The target is a bacterial protein containing a co-chaperone DjlA N-terminal domain. Its binding site is largely helical, with aliphatic and aromatic side chains among charged and polar ones, and includes several loop residues.

Target sequence: MSEQVKQTIALYNYIDESPYLSQSQAEKAREYARVGEWAISLEYICLCVASNLSKQNKHLTETEIKTLETLVAMVEEDEEDAFNHDYFKIVVDR

The binder is a 116-residue nanobody with this starting sequence: EVQLVESGGGLVQAGGSLRLSCAASGSTISSMHVGWYRQAPGKQRVVVASILDDGRIIYSNSVKGRFTISRDNAKNTVYLQMNSLKPEDTAVYYCWLLDSDGDDYWGQGTQVTVSS

Co-folded model of the target and the binder:
């Protein structure tokens, strides 16, 4: 099987397009996605994004929230409860 | 260099308790996200519990009410108190730390085996 797994690709696209991740944070998130640790990648993304939003006193737009919701659903597609939704809450409640 | 050393794993009967410790060196943990992940045979590594840098605590649904995460900033150590252990809790448990620069660190893992 290849690195072209649907979940890996979706995480890569989000990471590449996010304005809230530093280059080093993006590199770490890609590494997790590449090795198939999709839930860890997304939990890491949520922590980094929440921290950066807090530092800038910003909030995600409605479109950005929907994008993240879709990514959460994809990461959980094959394994229920693989991702802890409290990480999503810290990003959207901030 | 940041180093994480886990201890406290072992073999325990169902219904028993264990306390895991994770001693950090090379950085202070007081302003960081800290946590525990576990990996059961043939399964993905998943979060068990974490303490966020603002003090909020996250537990997986499977451990709520049974496990308690805590930290002792003076000893630079993170703990996981595991009560009412079940065979399903059998896994390698990993200590995890995320600093303010976005660098994360993993311990080498400690085996927990719960016999029925």
């Amino acid at each position: 099987m290849s690195e072209q797994v649907k979940q890996t690709i979706a995480l890569y696209n989000y990471i590449d397009e996010s304005p809230y991740l530093s280059q080093s944070q993006a590199e770490k998130a890609r590494e997790y996605a590449r090795v198939g640790e999709w839930a860890i990648s997304l939990e890491y993304i949520c922590l980094c994004v929440a921290s950066n939003l807090s530092k800038q006193n910003k909030h995600l737009t409605e479109t950005e929230i929907k994008t993240l919701e879709t990514l959460v659903a994809m990461v959980e597609e094959d394994e229920e409860d693989a991702f802890n939704h409290d990480y999503f809450k810290i990003v959207v409640d901030r | 260099e940041v180093q994480l050393v886990e201890s406290g794993g072992g073999l325990v009967q169902a219904g028993g308790s264990l306390r895991l410790s994770c001693a950090a060196s090379g950085s202070t943990i007081s302003s960081m996200h800290v946590g525990w992940y576990r990996q059961a045979p043939g399964k993905q590594r998943v979060v068990v519990a974490s303490i966020l840098d603002d003090g909020r605590i996250i537990y997986s649904n499977s451990v709520k009410g049974r496990f308690t995460i805590s930290r002792d900033n003076a000893k630079n150590t993170v703990y996981l108190q595991m009560n009412s252990l079940k065979p399903e809790d059998t896994a390698v448990y990993y200590c995890w730390l995320l600093d303010s620069d976005g660098d994360d660190y993993w311990g080498q893992g400690t085996q927990v085996t719960v016999s029925s």

Residues are numbered sequentially along each chain, not by an antibody scheme. All structures are computer models, and the effects on binding are predicted from them, not measured.

At the outset, binder framework residues Tyr37, Arg45, Val47 and Trp106 cover a region that includes target Tyr32, Ile40 and Glu43. CDR1 touches target Leu47, CDR2 lies along target Asn84 to Ile90, and CDR3 reaches target Lys28, Tyr32, Tyr44 and Leu47. Each variant carries one binder mutation and is compared with the design it is made from, the best so far, called the reference.

With asparagine in place of Asp54, predicted affinity rises. Neither residue at this CDR2 position keeps a consistent contact with the target, so the contacts do not explain why removing the negative charge helps. This variant becomes the reference.

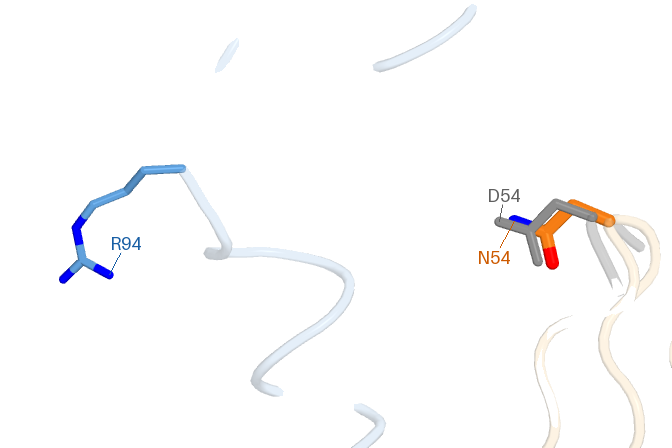
Asparagine in place of Asp54 near target Arg94, with the old side chain gray, the new one orange and the target blue. Here and below, any dashes link polar atoms that lie close in one sampled model; only those that persist from model to model count as bonds in the text.

Arginine in place of Leu52 is expected to reduce affinity greatly. The CDR2 leucine rests against target Ile90, whereas arginine pairs with target Glu37 and touches Ile40 in a different binding orientation. A long, charged side chain appears ill suited to the original hydrophobic contact.

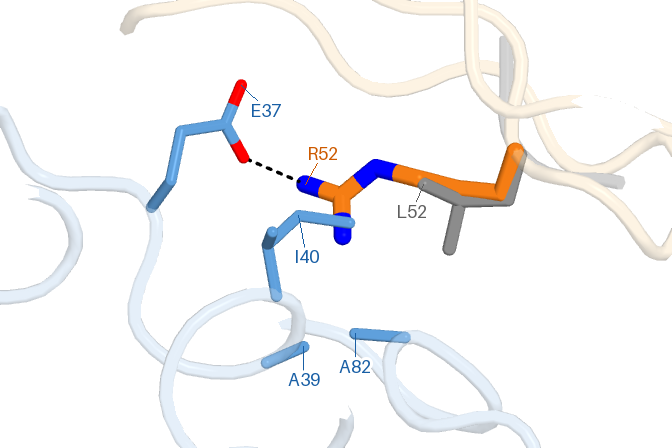
Arginine in place of Leu52, with target Glu37, Ala39, Ile40 and Ala82 and the reference superposed on the variant.

Predicted affinity falls with asparagine in place of His33. The CDR1 histidine lies against target Leu47, which the smaller amide scarcely reaches. Poorer coverage of that leucine is a likely cause.

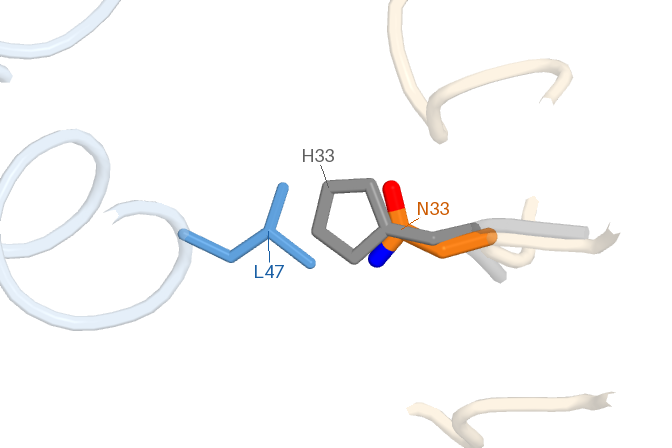
Asparagine in place of His33, beside target Leu47.

Isoleucine in place of Ser50, in CDR2, is predicted to be severely damaging. A hydrogen bond to target Tyr87 gives way to nonpolar contact with Leu47, and the binder shifts. Binder Asp53 gains a salt bridge to target Arg94, but binder Tyr37 loses target Ile40 and Glu43, and binder Arg45 loses its salt bridge to target Glu37.

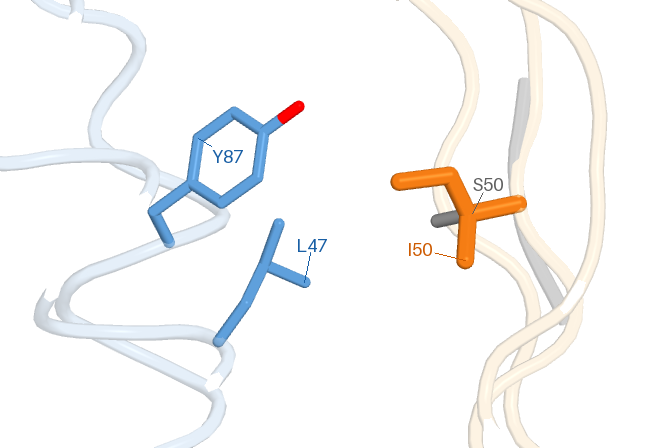
Isoleucine in place of Ser50, with target Leu47 and Tyr87 and the reference superposed on the variant.

With tyrosine in place of Ile58, predicted affinity decreases sharply. The CDR2 isoleucine sits against target Asp86 and Tyr87, while tyrosine only grazes Asp86. The binder moves, losing the hydrogen bonds from its Ser50 and Tyr59 and the contact of its Arg56 with target Ile90. The ring is probably too bulky here.

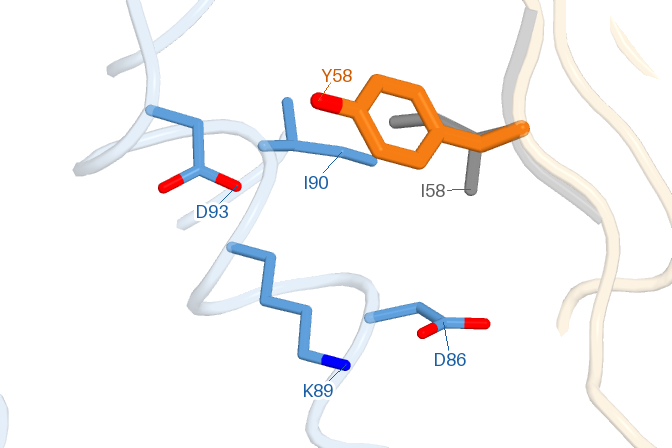
Tyrosine in place of Ile58, with target Asp86, Lys89, Ile90 and Asp93 and the reference superposed on the variant.

Glutamine in place of Asp104 is expected to reduce affinity. The CDR3 aspartate forms a salt bridge with target Lys28 and a hydrogen bond with Tyr32. The longer, neutral glutamine retains Tyr32 but loses Lys28, and a new backbone hydrogen bond between binder Gln44 and target Glu79 evidently does not compensate.

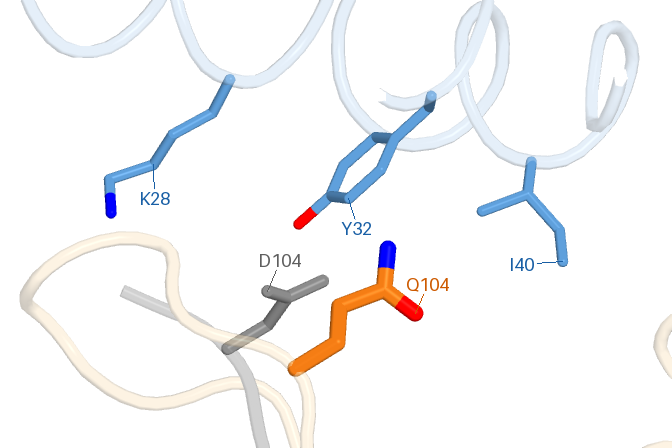
Glutamine in place of Asp104, with target Lys28, Tyr32 and Ile40.

Aspartate in place of Ser31 is predicted to be tolerated, with little change in affinity. This CDR1 position has no persistent target contact before or after the mutation. The reference keeps serine.

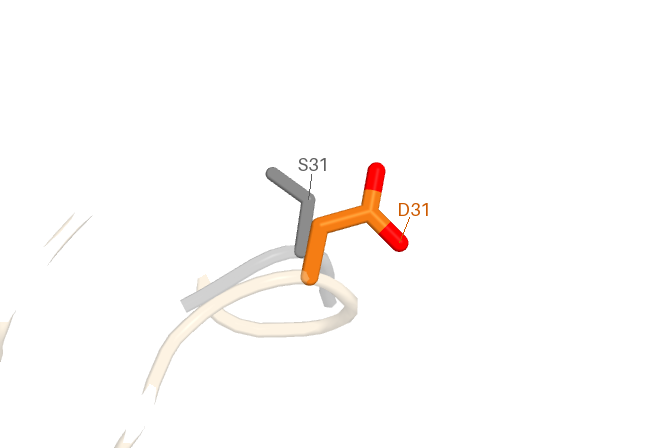
Aspartate in place of Ser31, with no target residue close enough to show.

Predicted affinity is essentially unchanged with asparagine in place of Asp104. Asparagine preserves the hydrogen bond and packing with target Tyr32 but loses the Lys28 salt bridge, while binder Lys43 and Gln44 gain contacts with target Glu79. Since glutamine is also neutral yet fares worse, length may matter more here than charge. The reference retains aspartate.

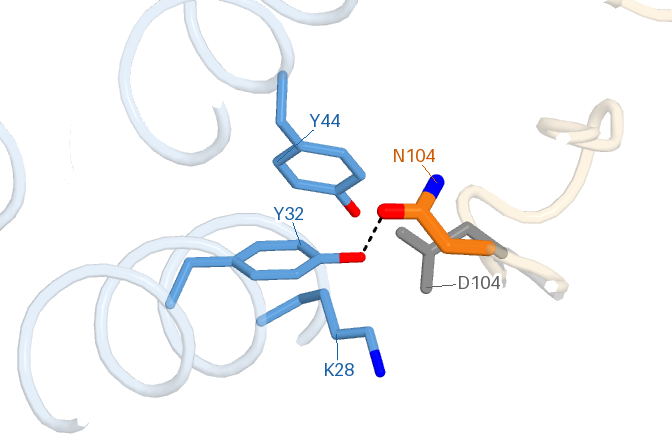
Asparagine in place of Asp104, with target Lys28, Tyr32 and Tyr44.

With asparagine in place of Gly102, in CDR3, predicted affinity falls. Packing against target Tyr44 replaces a backbone hydrogen bond to it, and binder Leu52 and Arg56 both lose target Ile90. Glycine may permit a backbone geometry that asparagine disturbs.

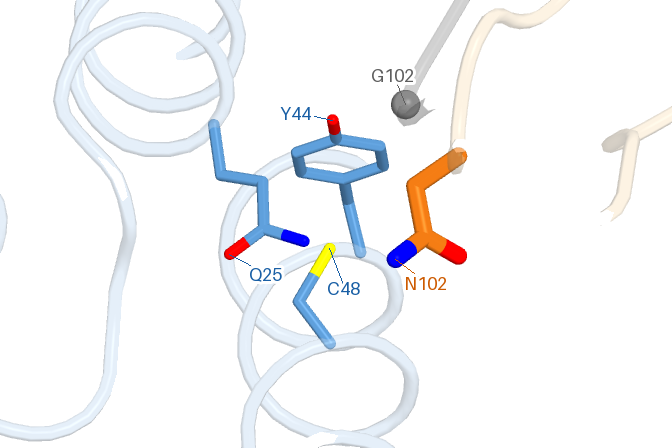
Asparagine in place of Gly102, with target Gln25, Tyr44 and Cys48.

Phenylalanine in place of His33 is predicted to be highly damaging. The larger ring touches target Ala50 and Ser51 as well as Leu47, but the binder is displaced. Its Gln44 and Arg45 find new contacts around target Tyr32, while its Tyr37 loses target Ile40 and Glu43 and the salt bridge to target Glu37 breaks. Extra local packing seems to come at the framework's expense.

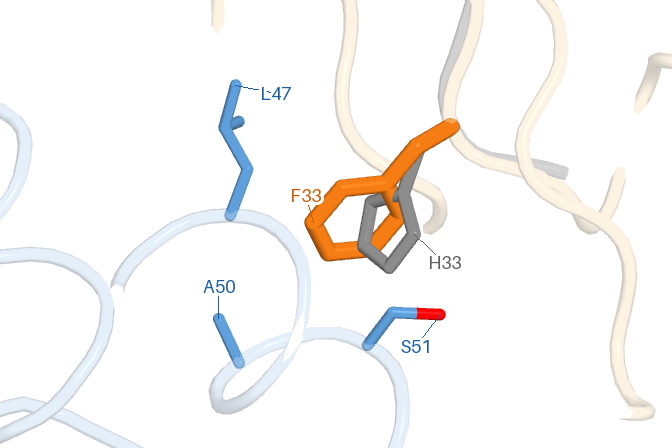
Phenylalanine in place of His33, with target Leu47, Ala50 and Ser51 and the reference superposed on the variant.

Predicted affinity decreases steeply with methionine in place of Ser50. Methionine lies against target Leu47 and Tyr87 without serine's hydrogen bond, and binder Val46 loses touch with target Ala82. Together with the isoleucine result, this suggests a need for small size, a hydroxyl, or both.

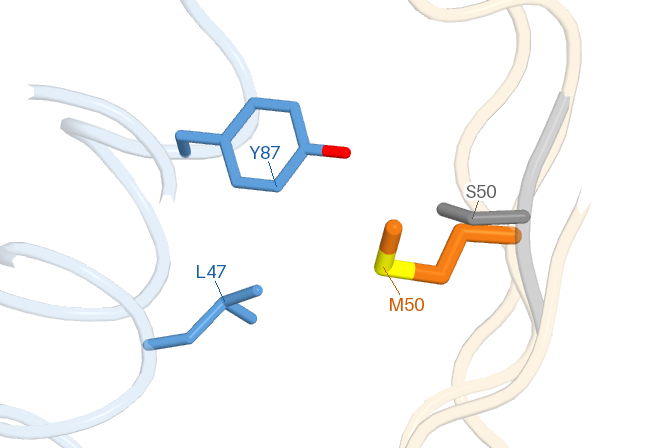
Methionine in place of Ser50, with target Leu47 and Tyr87.

Lysine in place of Arg56 is expected to enhance affinity. Both side chains at this CDR2 position are positive and both rest on target Ile90, so the contacts offer no clear reason for the gain. This variant, carrying Asn54 and Lys56, becomes the reference.

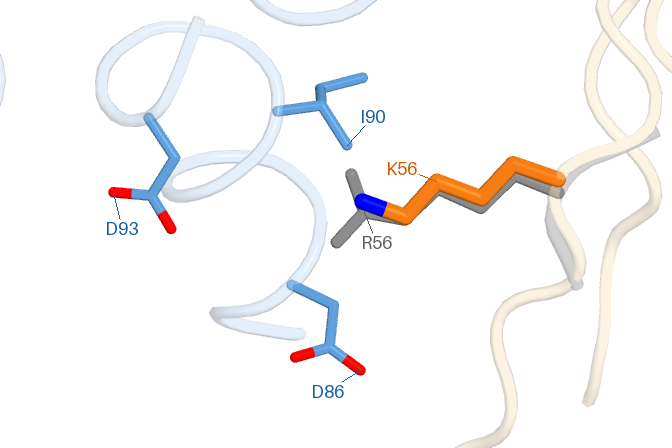
Lysine in place of Arg56, with target Asp86, Ile90 and Asp93.

With leucine in place of Ile58, predicted affinity falls sharply. Leucine still meets target Asp86 and Tyr87, but binder Leu52 loses a contact with target Leu47 that it makes in the current reference. Moving the side-chain branch may alter how CDR2 sits, although the contacts hardly account for so large an effect.

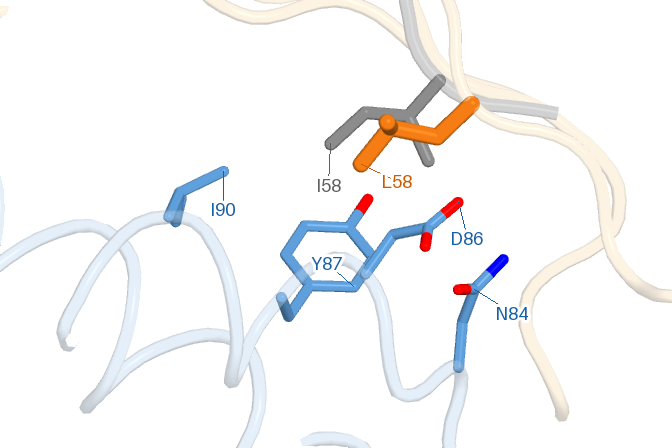
Leucine in place of Ile58, with target Asn84, Asp86, Tyr87 and Ile90.

Lysine in place of Met32 leaves predicted affinity about level and is not carried forward. Neither CDR1 residue engages the target consistently. Binder Leu52 again loses target Leu47, which suggests that this loss alone costs little.

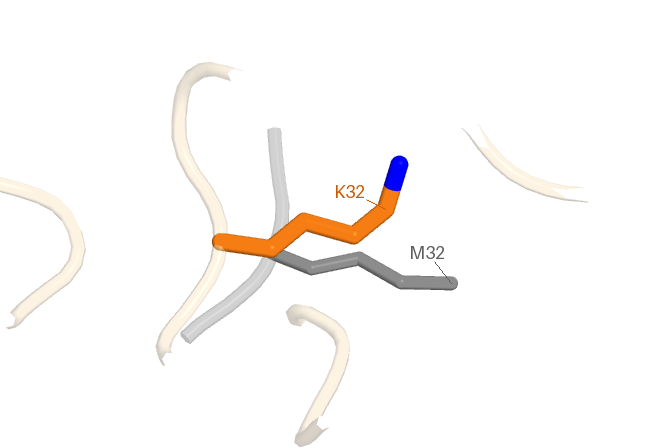
Lysine in place of Met32, with no target residue close enough to show.

Aspartate in place of Ser31, now alongside Lys56, is again predicted to be tolerated without a clear gain. The position still makes no lasting contact with the target, and serine stays.

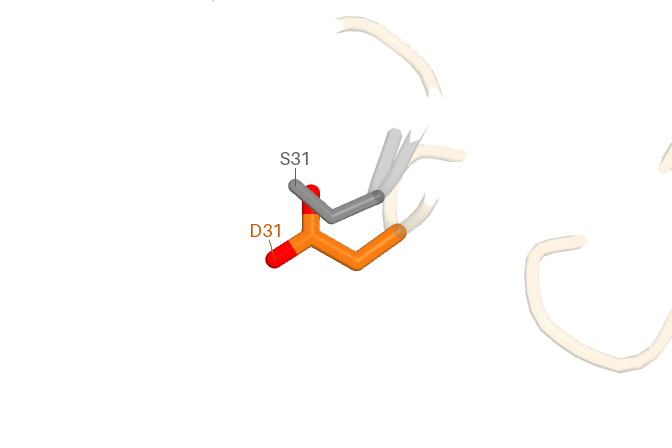
Aspartate in place of Ser31, with no target residue near enough to draw.

Glutamine in place of Asp104, made in the current reference, is expected to reduce affinity greatly. Glutamine touches target Tyr32 and Tyr44 but forms neither the Lys28 salt bridge nor the Tyr32 hydrogen bond. Losing that hydrogen bond may explain why the penalty is larger than before.

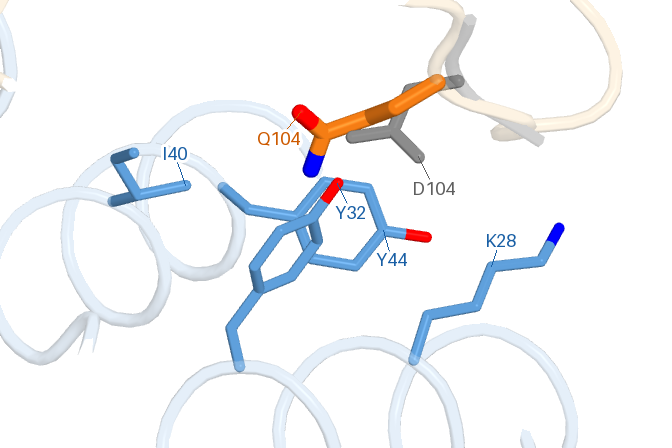
Glutamine in place of Asp104, with target Lys28, Tyr32, Ile40 and Tyr44.

Predicted affinity decreases with valine in place of Ile58. Valine contacts target Asn84 and Asp86 but no longer Tyr87, and binder Leu52 loses target Leu47. It shares isoleucine's branching but is one carbon smaller, which may be why it costs less than leucine or tyrosine yet still falls short.

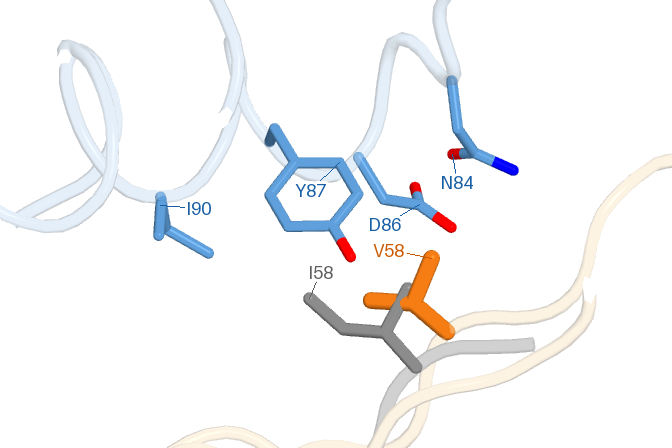
Valine in place of Ile58, with target Asn84, Asp86, Tyr87 and Ile90.

Lysine in place of Leu52 is predicted to be severely damaging. Leucine bridges target Leu47 and Ile90, whereas the lysine variant cannot be placed reliably on the target, leaving its contacts unknown. As with arginine, a long, charged side chain probably suits this nonpolar patch poorly.

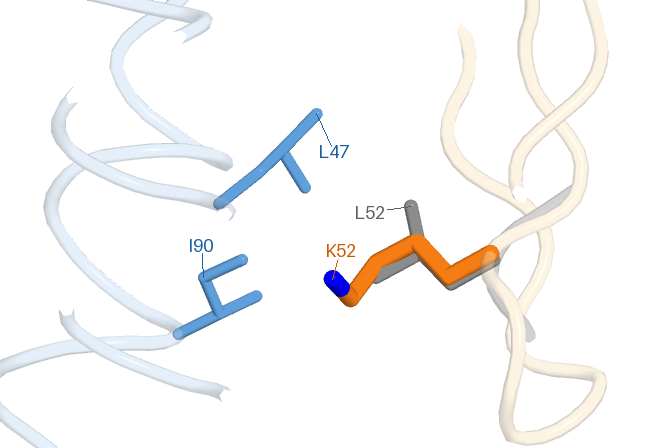
Lysine in place of Leu52, with target Leu47 and Ile90 and the variant superposed on the reference.

The best design overall has asparagine in place of Asp54 and lysine in place of Arg56. Its predicted affinity is far higher than that of the starting nanobody, and its interface is modelled with moderate confidence.

Final sequence: EVQLVESGGGLVQAGGSLRLSCAASGSTISSMHVGWYRQAPGKQRVVVASILDNGKIIYSNSVKGRFTISRDNAKNTVYLQMNSLKPEDTAVYYCWLLDSDGDDYWGQGTQVTVSS

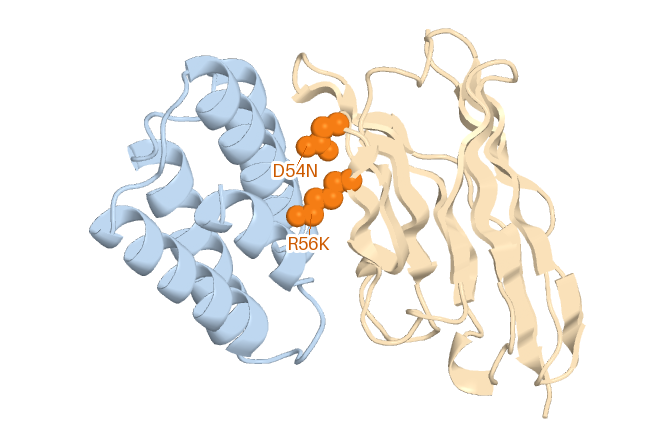
The final complex, with the target pale blue, the binder pale orange and binder Asn54 and Lys56 as orange spheres.

The predictions favor a binder that covers the target's hydrophobic residues with closely fitting side chains. Binder His33, Leu52, Trp96 and Leu98 surround target Leu47, binder Leu52 and Lys56 meet target Ile90, and binder Tyr37, Arg45 and Trp106 cover target Ile40. Among the binder positions varied, the preferences are a modest ring such as histidine at 33, a small hydrogen-bonding serine at 50, nonpolar leucine at 52, isoleucine's particular shape at 58 and glycine at 102. Position 104 is best served by a short aspartate or asparagine that hydrogen-bonds to target Tyr32.

The predicted gains come from conservative CDR2 mutations, neutral asparagine at 54 and lysine at 56, while positions 31 and 32 accept the charges tried without benefit. The predictions argue against long positive side chains at 52, larger hydrophobic ones at 50, changes of size or shape at 33 and 58, asparagine at 102 and glutamine at 104. They also disfavor new local contacts that pull binder Tyr37 away from target Ile40 and Glu43.